# Designing a minibinder against a Rhodobacterales CMD domain protein

Target sequence: MSFSNDAINAALGIADGSALDRLRALRPEFVAGAEACRAAVLTPDEDLGLSPELRAALGRRVANGGGNARLVEGYPLPTDPELALLAAGDMPDDPALAALARHSDMIANSAAKAGPQDLATLQDAGFTVPQIIALSELLAYTCYQIRVAHGLNLLKEPRP

Starting binder, 72 residues: MSSSGNYYIIGAVSYRMDNNPESLSLAEELVEKGDKRREKRGRPFYVRMVRDDDDDDDVYLVFAVAAPVDDD

Modelled complex:
Amino acid sequence: MSFSNDAINAALGIADGSALDRLRALRPEFVAGAEACRAAVLTPDEDLGLSPELRAALGRRVANGGGNARLVEGYPLPTDPELALLAAGDMPDDPALAALARHSDMIANSAAKAGPQDLATLQDAGFTVPQIIALSELLAYTCYQIRVAHGLNLLKEPRP
Amino acid sequence: MSSSGNYYIIGAVSYRMDNNPESLSLAEELVEKGDKRREKRGRPFYVRMVRDDDDDDDVYLVFAVAAPVDDD
Repeated sequence: MSFSNDAINAALGIADGSALDRLRALRPEFVAGAEACRAAVLTPDEDLGLSPELRAALGRRVANGGGNARLVEGYPLPTDPELALLAAGDMPDDPALAALARHSDMIANSAAKAGPQDLATLQDAGFTVPQIIALSELLAYTCYQIRVAHGLNLLKEPRP
Repeated sequence: MSSSGNYYIIGAVSYRMDNNPESLSLAEELVEKGDKRREKRGRPFYVRMVRDDDDDDDVYLVFAVAAPVDDD
């Protein structure tokens, strides 16, 4: 059977009509809302100077840190060398990209530590208020995606 | 968001703010511009200042991804 267009179903190999697909369908607003949010954070009509390629690289970075290789594959691999470093979880040389890397790592791994200095650090790196909003929306989505995929993967086990 | 058109928060990023006026002013600007962005786009992204049940210090700036509840 074909997989749905849903990014999480595709990453976990959840076929249309399968038991897990039907379980997710008990809350269709979560499924549809997550897909709408994915489109909005990755390919918005107005990118605000945060290109779709950069957004995908950040999503890939966060997914990579979460350890789900199939979620990583849902984010395009960048061809630009600095974005490729960013996406792989490495530290780019460009200071603005490095600031994004550190911020996204903090949110993904140490969210309780996030505070006003972190916002000021992004401003000092040259990011505007609209860009900080867009980054925060992207990170909220990608962290959610990872947690849902992890939870659904646990329901698929007992297979490794 | 609305009391009768409920939303389920499906993911969030939060920043624990302090009482510094400059920090709070930045947070207020982020909320204002985030609300305008949501209204323009009609998207379920919310940005809110949320005060803890504590009496004075714990304000969080929260960026949320939410799914609306279809609950007529």

The site on this CMD domain protein is mostly helical. In the starting design, the binder's strands lie across target F30, C37, I107, S136 and A140, while its first helix runs past target L119, V129 and I133 toward E137 and E46. All structures and outcomes here come from model predictions, and none from experiment.

Mutations always refer to the binder. Each variant is built on the running best, initially the starting design, and compared with it.

## 1. R16F and F63Y

Q: What happens when R16F and F63Y put new aromatic side chains on two strands?

A: The variant ranks far lower and has no reliable predicted pose. Binder R16 makes a backbone hydrogen bond to target A114, which phenylalanine could in principle keep. Binder F63 rests against target I133 and S136, where an added hydroxyl may fit poorly. Either mutation could be responsible.

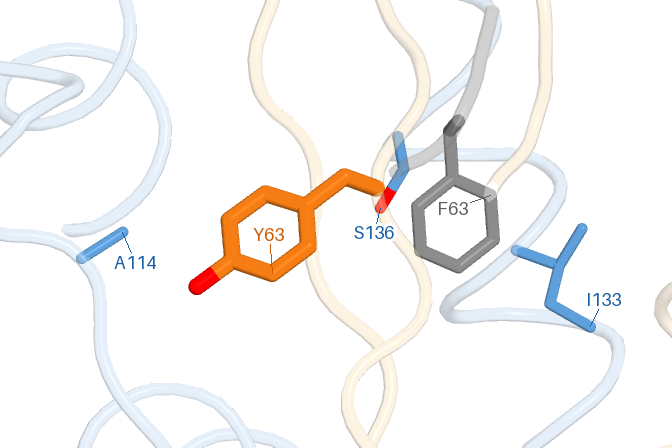
F63Y with target A114, I133 and S136, showing the old side chain in gray, the new one in orange and target residues in blue. Each close-up shows one of several predicted models, with close polar atoms joined by dashes; the text goes by what most predictions agree on, which may be fewer bonds.

## 2. F45N and A67P

Q: How does the design respond to F45N with A67P?

A: Its rank is essentially unchanged, so neither is kept. Binder F45 covers target C37, A40, V41 and E137, whereas asparagine reaches only E137 and hydrogen-bonds to it. Proline at 67 meets target G33 instead of F30. New contacts, including binder I10 with target C37, may offset the lost nonpolar coverage.

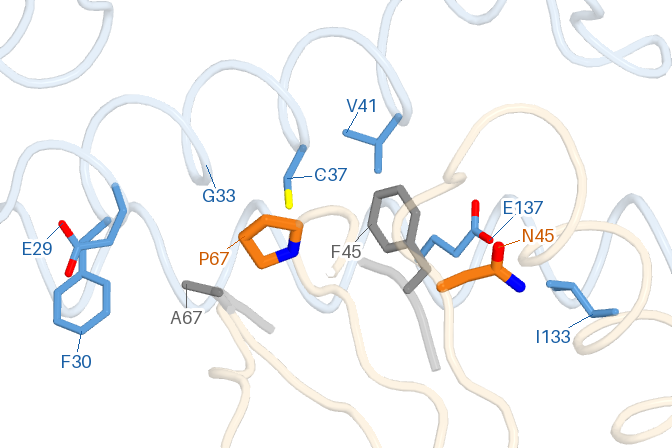
F45N and A67P with target F30, G33, C37, V41 and E137.

## 3. L30F and V65P

Q: What comes of L30F in the first helix and V65P in the fourth strand?

A: This variant ranks higher and becomes the running best. Phenylalanine keeps the leucine's contacts with target V129, I132 and I133 and adds L119, plausibly filling that greasy patch better. Proline gives up valine's contacts with target A140 and Y141 and only grazes C37. Both mutations carry forward, though neither can be credited alone.

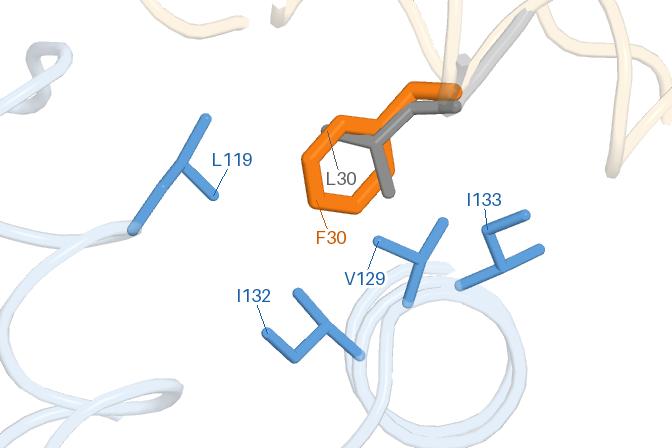
L30F with target L119, V129, I132 and I133.

## 4. F63R and D72K

Q: What do two positive side chains, F63R and D72K, do?

A: The design falls far lower, and the model cannot place it with confidence. Binder D72 has no steady target contact to lose. Suspicion therefore falls on F63R, which puts a charge where a nonpolar ring meets target I133 and S136.

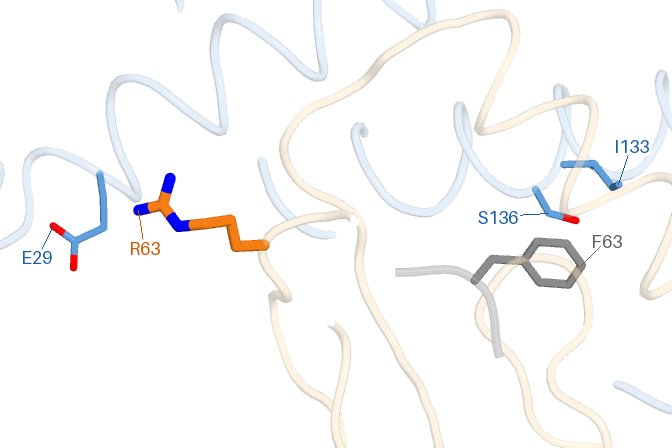
F63R with target I133 and S136, the variant overlaid on the earlier design's pose.

## 5. M17I, D18S, L26R and E29M

Q: How do M17I, D18S, L26R and E29M fare together?

A: They rank far lower, with no dependable pose. Binder M17 and L26 both lie against target L119, with M17 also on P116, so branching one and charging the other may disrupt a shared hydrophobic patch. Binder D18 skims target P116 and E29 touches V129, and changes there could contribute too.

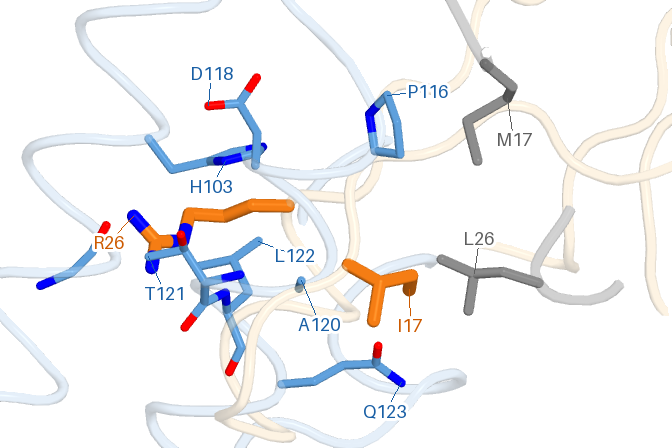
M17I and L26R near target P116, A120 and Q123, overlaid on the earlier design's pose.

## 6. D18Y and L26Q

Q: Where does pairing D18Y with L26Q leave the design?

A: It lands far lower. Tyrosine makes fuller contact with target P116 than aspartate does, but glutamine trades leucine's packing against target L119 for glancing contacts with P116, L119, A120 and Q123. The pose shifts, and binder Y15 loses target I107. Looser packing around L119 is a plausible cause.

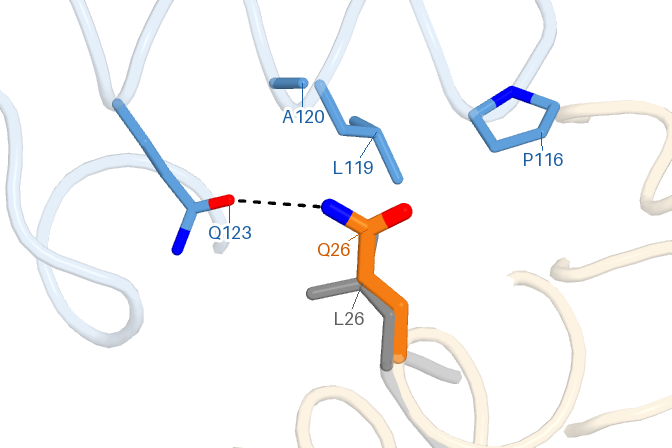
L26Q with target P116, L119, A120 and Q123.

## 7. V13M and F63Y

Q: What follows from combining V13M with F63Y?

A: The result is a far lower rank and an uncertain pose. Binder V13 sits among target I107, L139 and A140, where a longer methionine may not fit. F63Y again alters the ring beside target I133 and S136, so the blame cannot be divided.

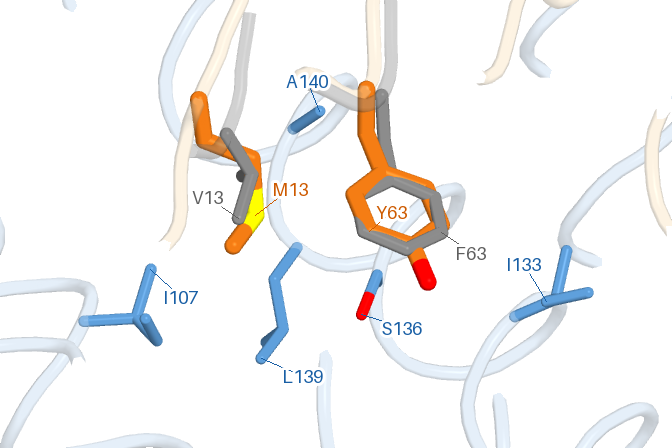
V13M and F63Y with target I107, I133, S136, L139 and A140.

## 8. L26Y and K33E

Q: How does the first helix take L26Y and K33E?

A: The variant ranks about level and is set aside. Tyrosine keeps target L119 and adds hydrogen bonds to Q123 and the backbone of A120. Glutamate keeps lysine's contacts with target V129 and P130 and adds I133. Meanwhile binder E29 loses target V129 and binder F30 loses I133, so gains and losses may cancel.

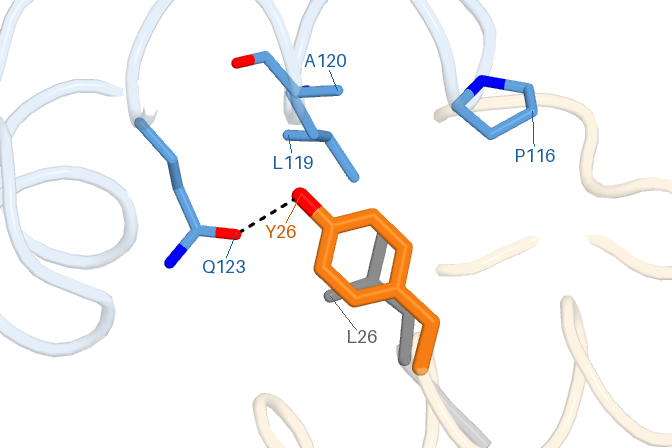
L26Y with target P116, L119, A120 and Q123.

## 9. F45Y and L61R

Q: What is the effect of F45Y and L61R on neighboring strands?

A: The rank drops far lower, and no trustworthy pose emerges. F45Y adds a hydroxyl to a ring lying against target C37, V41 and E137. L61R puts a charge where leucine brushes target L119, which may be unwelcome on that nonpolar surface. Their effects cannot be separated.

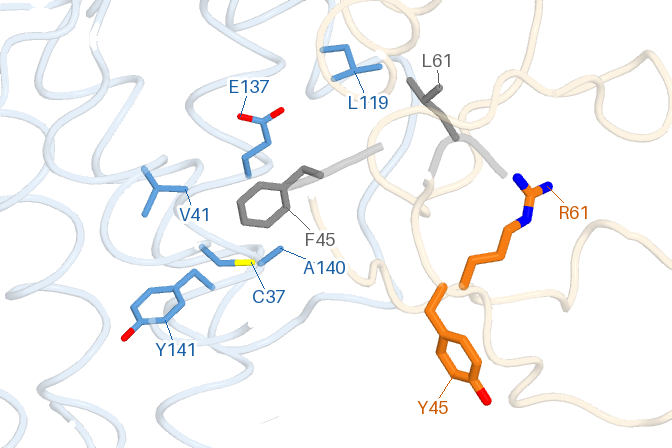
F45Y and L61R with target C37, V41, L119 and E137, overlaid on the earlier design's pose.

## 10. Y15F and K33A

Q: What does trimming two side chains, with Y15F and K33A, do?

A: The ranking hardly moves, and the running best stays. Phenylalanine loses tyrosine's hydrogen bonds to target H103 and S136 and its contact with I107, but still lies against H103, A114, G115 and L119. Alanine only skims target V129 and I133, where lysine leans on V129 and P130. Both the hydroxyl and the lysine appear dispensable here.

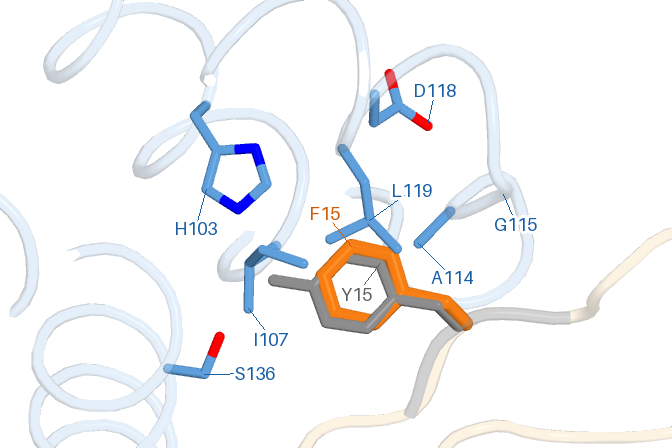
Y15F with target H103, I107, A114, L119 and S136.

## 11. F63Y and D72L

Q: How does F63Y fare alongside D72L?

A: This pair ranks far lower. Tyrosine still touches target I133 and S136, and binder position 72 still has no steady partner, so the contacts do not explain the drop. Every variant replacing binder F63 ranks far lower, which suggests that this spot favors a plain nonpolar ring, although each carries a second mutation.

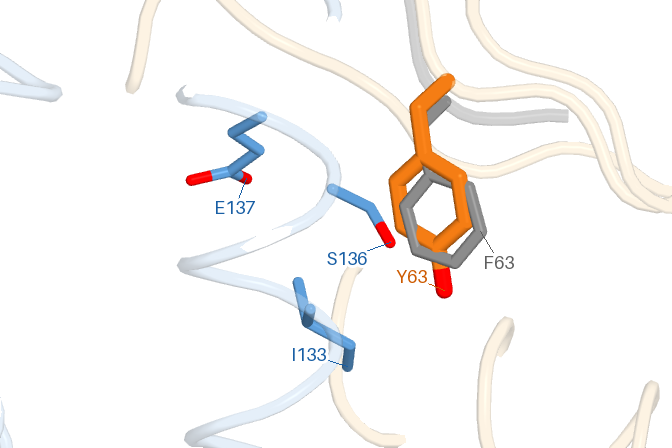
F63Y with target I133, S136 and E137.

## 12. S4Y and D18W

Q: What happens with large aromatics in two loops, S4Y and D18W?

A: A far lower rank results, without a credible pose. Binder S4 has no steady target contact and D18 only grazes target P116, so little direct contact is at stake. The cause may instead lie in the binder's loop shape.

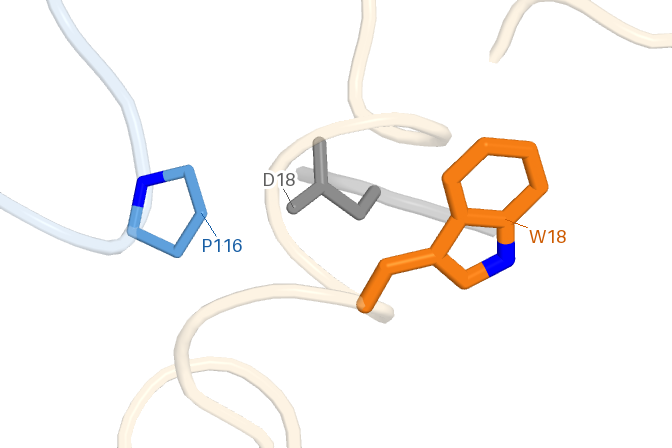
D18W with target P116, overlaid on the earlier design's pose.

## 13. R16D and D18E

Q: How do the acidic substitutions R16D and D18E perform?

A: They rank far lower and leave the pose unresolved. The hydrogen bond from binder R16 to target A114 uses the backbone, but aspartate is a poor strand former and might disturb it. Even the mild D18E, beside target P116, cannot be cleared, since every variant changing binder D18 falls steeply.

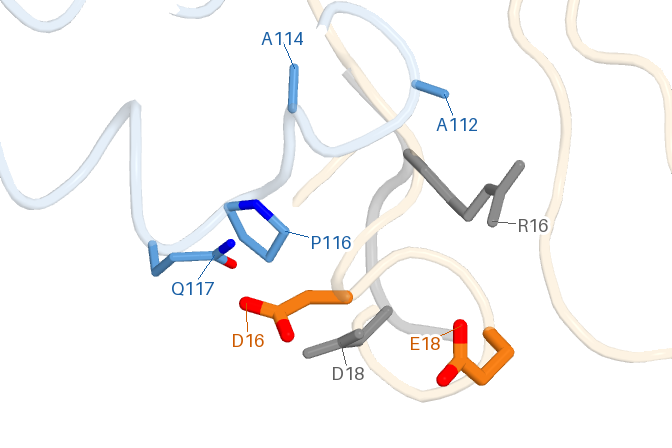
R16D and D18E with target A114, P116 and Q117, overlaid on the earlier design's pose.

## 14. L26Y, R43Q, M49I and A67V

Q: What do L26Y, R43Q, M49I and A67V do as a group?

A: They rank higher, and all four enter the running best. Tyrosine keeps target L119 and adds packing and a hydrogen bond with Q123. Valine reaches target E29, F30 and G33, where alanine has no steady contact, and binder Y8 regains target F30. Glutamine at 43 now grazes target A40, while position 49 still has no steady partner. Broader coverage probably helps, but L26Y brings no gain in variant 8 and cannot take sole credit.

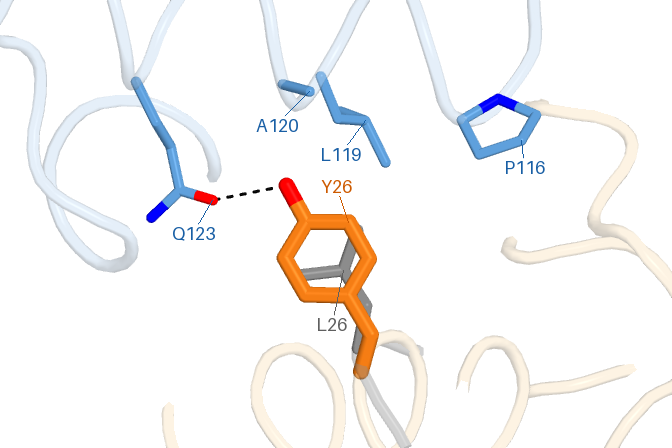
L26Y with target P116, L119, A120 and Q123.

## 15. F30Y and R37D

Q: What is the outcome of F30Y with R37D?

A: The variant ranks lower. Aspartate replaces arginine's salt bridge to target E137 with a like charge close by, a probable source of repulsion. Tyrosine keeps phenylalanine's contacts with target L119, V129, I132 and I133 but brings a hydroxyl to that nonpolar patch. Binder Y26 also loses its packing against target Q123.

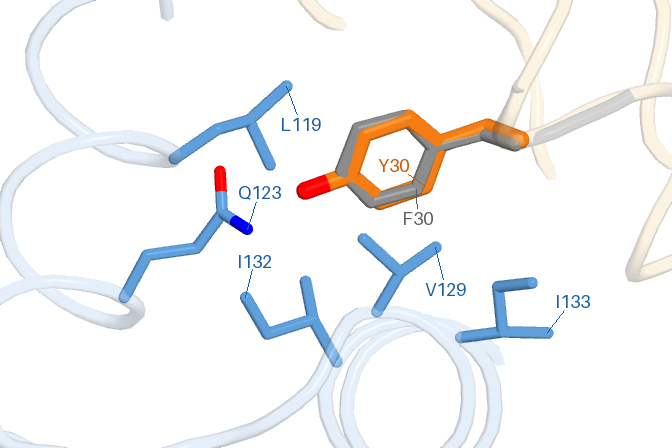
F30Y with target L119, Q123, V129, I132 and I133.

## 16. R37L and A64M

Q: How does the design take two hydrophobic substitutions, R37L and A64M?

A: It ranks higher, and both carry forward in a new running best. Leucine gives up the salt bridge to target E137 and nestles against L48 and I133, while binder R41 takes over the pairing with E137. Binder Q43 gains target A36 and C37 as binder P44 loses C37 and A40. Adding nonpolar contact while keeping E137 paired may explain the gain. Position 64 has no steady target contact before or after, but could matter through the fold.

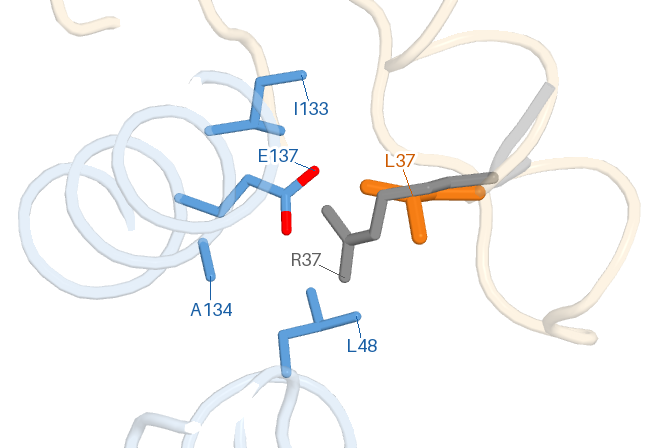
R37L with target L48, I133 and E137.

## 17. A12G, R41Y, P65A and V69A

Q: What results from A12G, R41Y, P65A and V69A?

A: The set ranks far lower, and its pose is unreliable. R41Y removes the charge that pairs with target E137. The other mutations shrink binder A12, which skims target A140, P65, which now rests on A140, and V69, which touches target E29. Lost pairing, thinner packing or a looser backbone could each contribute.

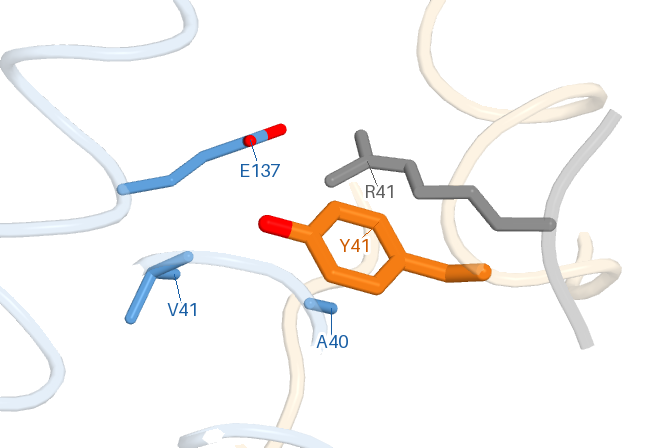
R41Y with target A40, V41 and E137, overlaid on the earlier design's pose.

## 18. Y15I and F45N

Q: What happens when Y15I and F45N replace two aromatic rings?

A: The design slips lower. Isoleucine keeps target A114, G115 and L119 but loses H103, I107 and the hydrogen bonds to H103 and S136. Asparagine again hydrogen-bonds to target E137 while giving up C37, A40 and V41. Since Y15F and F45N each appear in a level variant, losing the ring at 15, or both rings together, is the likelier cause.

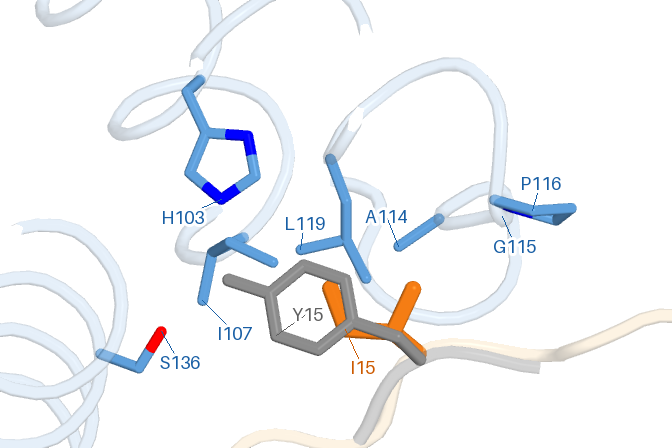
Y15I with target H103, I107, A114, L119 and S136.

## 19. F30L and Q43R

Q: What does restoring two starting residues, with F30L and Q43R, do?

A: The rank stays much the same, and neither is kept. Leucine holds target V129 and I133 but loses I132. Arginine leaves target A36 and C37 to form a salt bridge with E137, which binder R41 gives up. Binder Y26 also loses its hydrogen bond to target Q123. E137 thus appears to accept partners from several positions, and phenylalanine at 30 seems optional here.

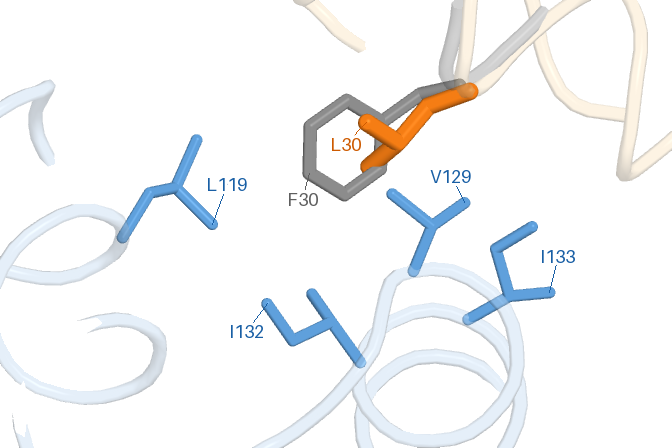
F30L with target L119, V129, I132 and I133.

## The final design

The best design overall is variant 16, which ranks far higher than the start and has a confidently predicted interface. It carries L26Y, L30F, R37L, R43Q, M49I, A64M, V65P and A67V.

Final sequence: MSSSGNYYIIGAVSYRMDNNPESLSYAEEFVEKGDKLREKRGQPFYVRIVRDDDDDDDVYLVFMPAVPVDDD

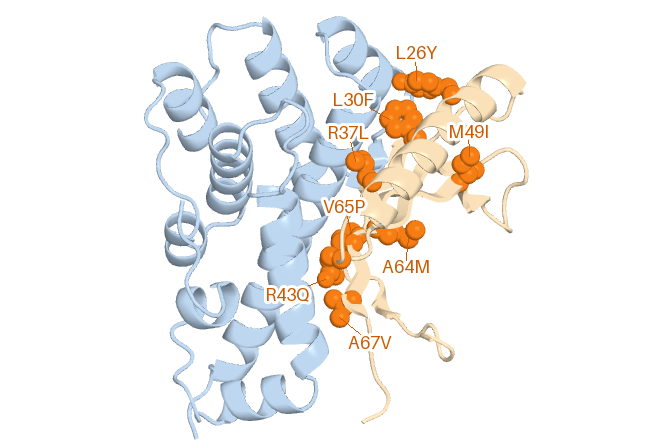
The final complex, with the target in pale blue, the binder in pale orange and side chains that differ from the start as orange spheres.

## What this target wants from a binder

The predictions favor a largely nonpolar interface with a few polar links, though every variant combines mutations and preferences at single positions remain inferences.

On the binder's strands, they favor phenylalanine at 63 against target I133 and S136, a compact valine at 13 among target I107, L139 and A140, and an aromatic ring at 15 beside target H103. Binder R16 pairs with the backbone of target A114, and M17 covers target P116 and L119. Binder F45, P65 and V67 extend the interface over target C37, A140 and F30, respectively.

Along the binder's helix, the predictions favor leucine or tyrosine at 26 against target L119, phenylalanine or leucine at 30 against target V129 and I133, and leucine at 37 against target L48 and I133. A nearby arginine pairs with target E137, and binder K40 pairs with target E46. Binder position 33 is tolerant.

They disfavor variants that replace binder F63, R16 or D18, put arginine or glutamine at 26, bring an acid close to target E137, or remove the rings at binder positions 15 and 45 together.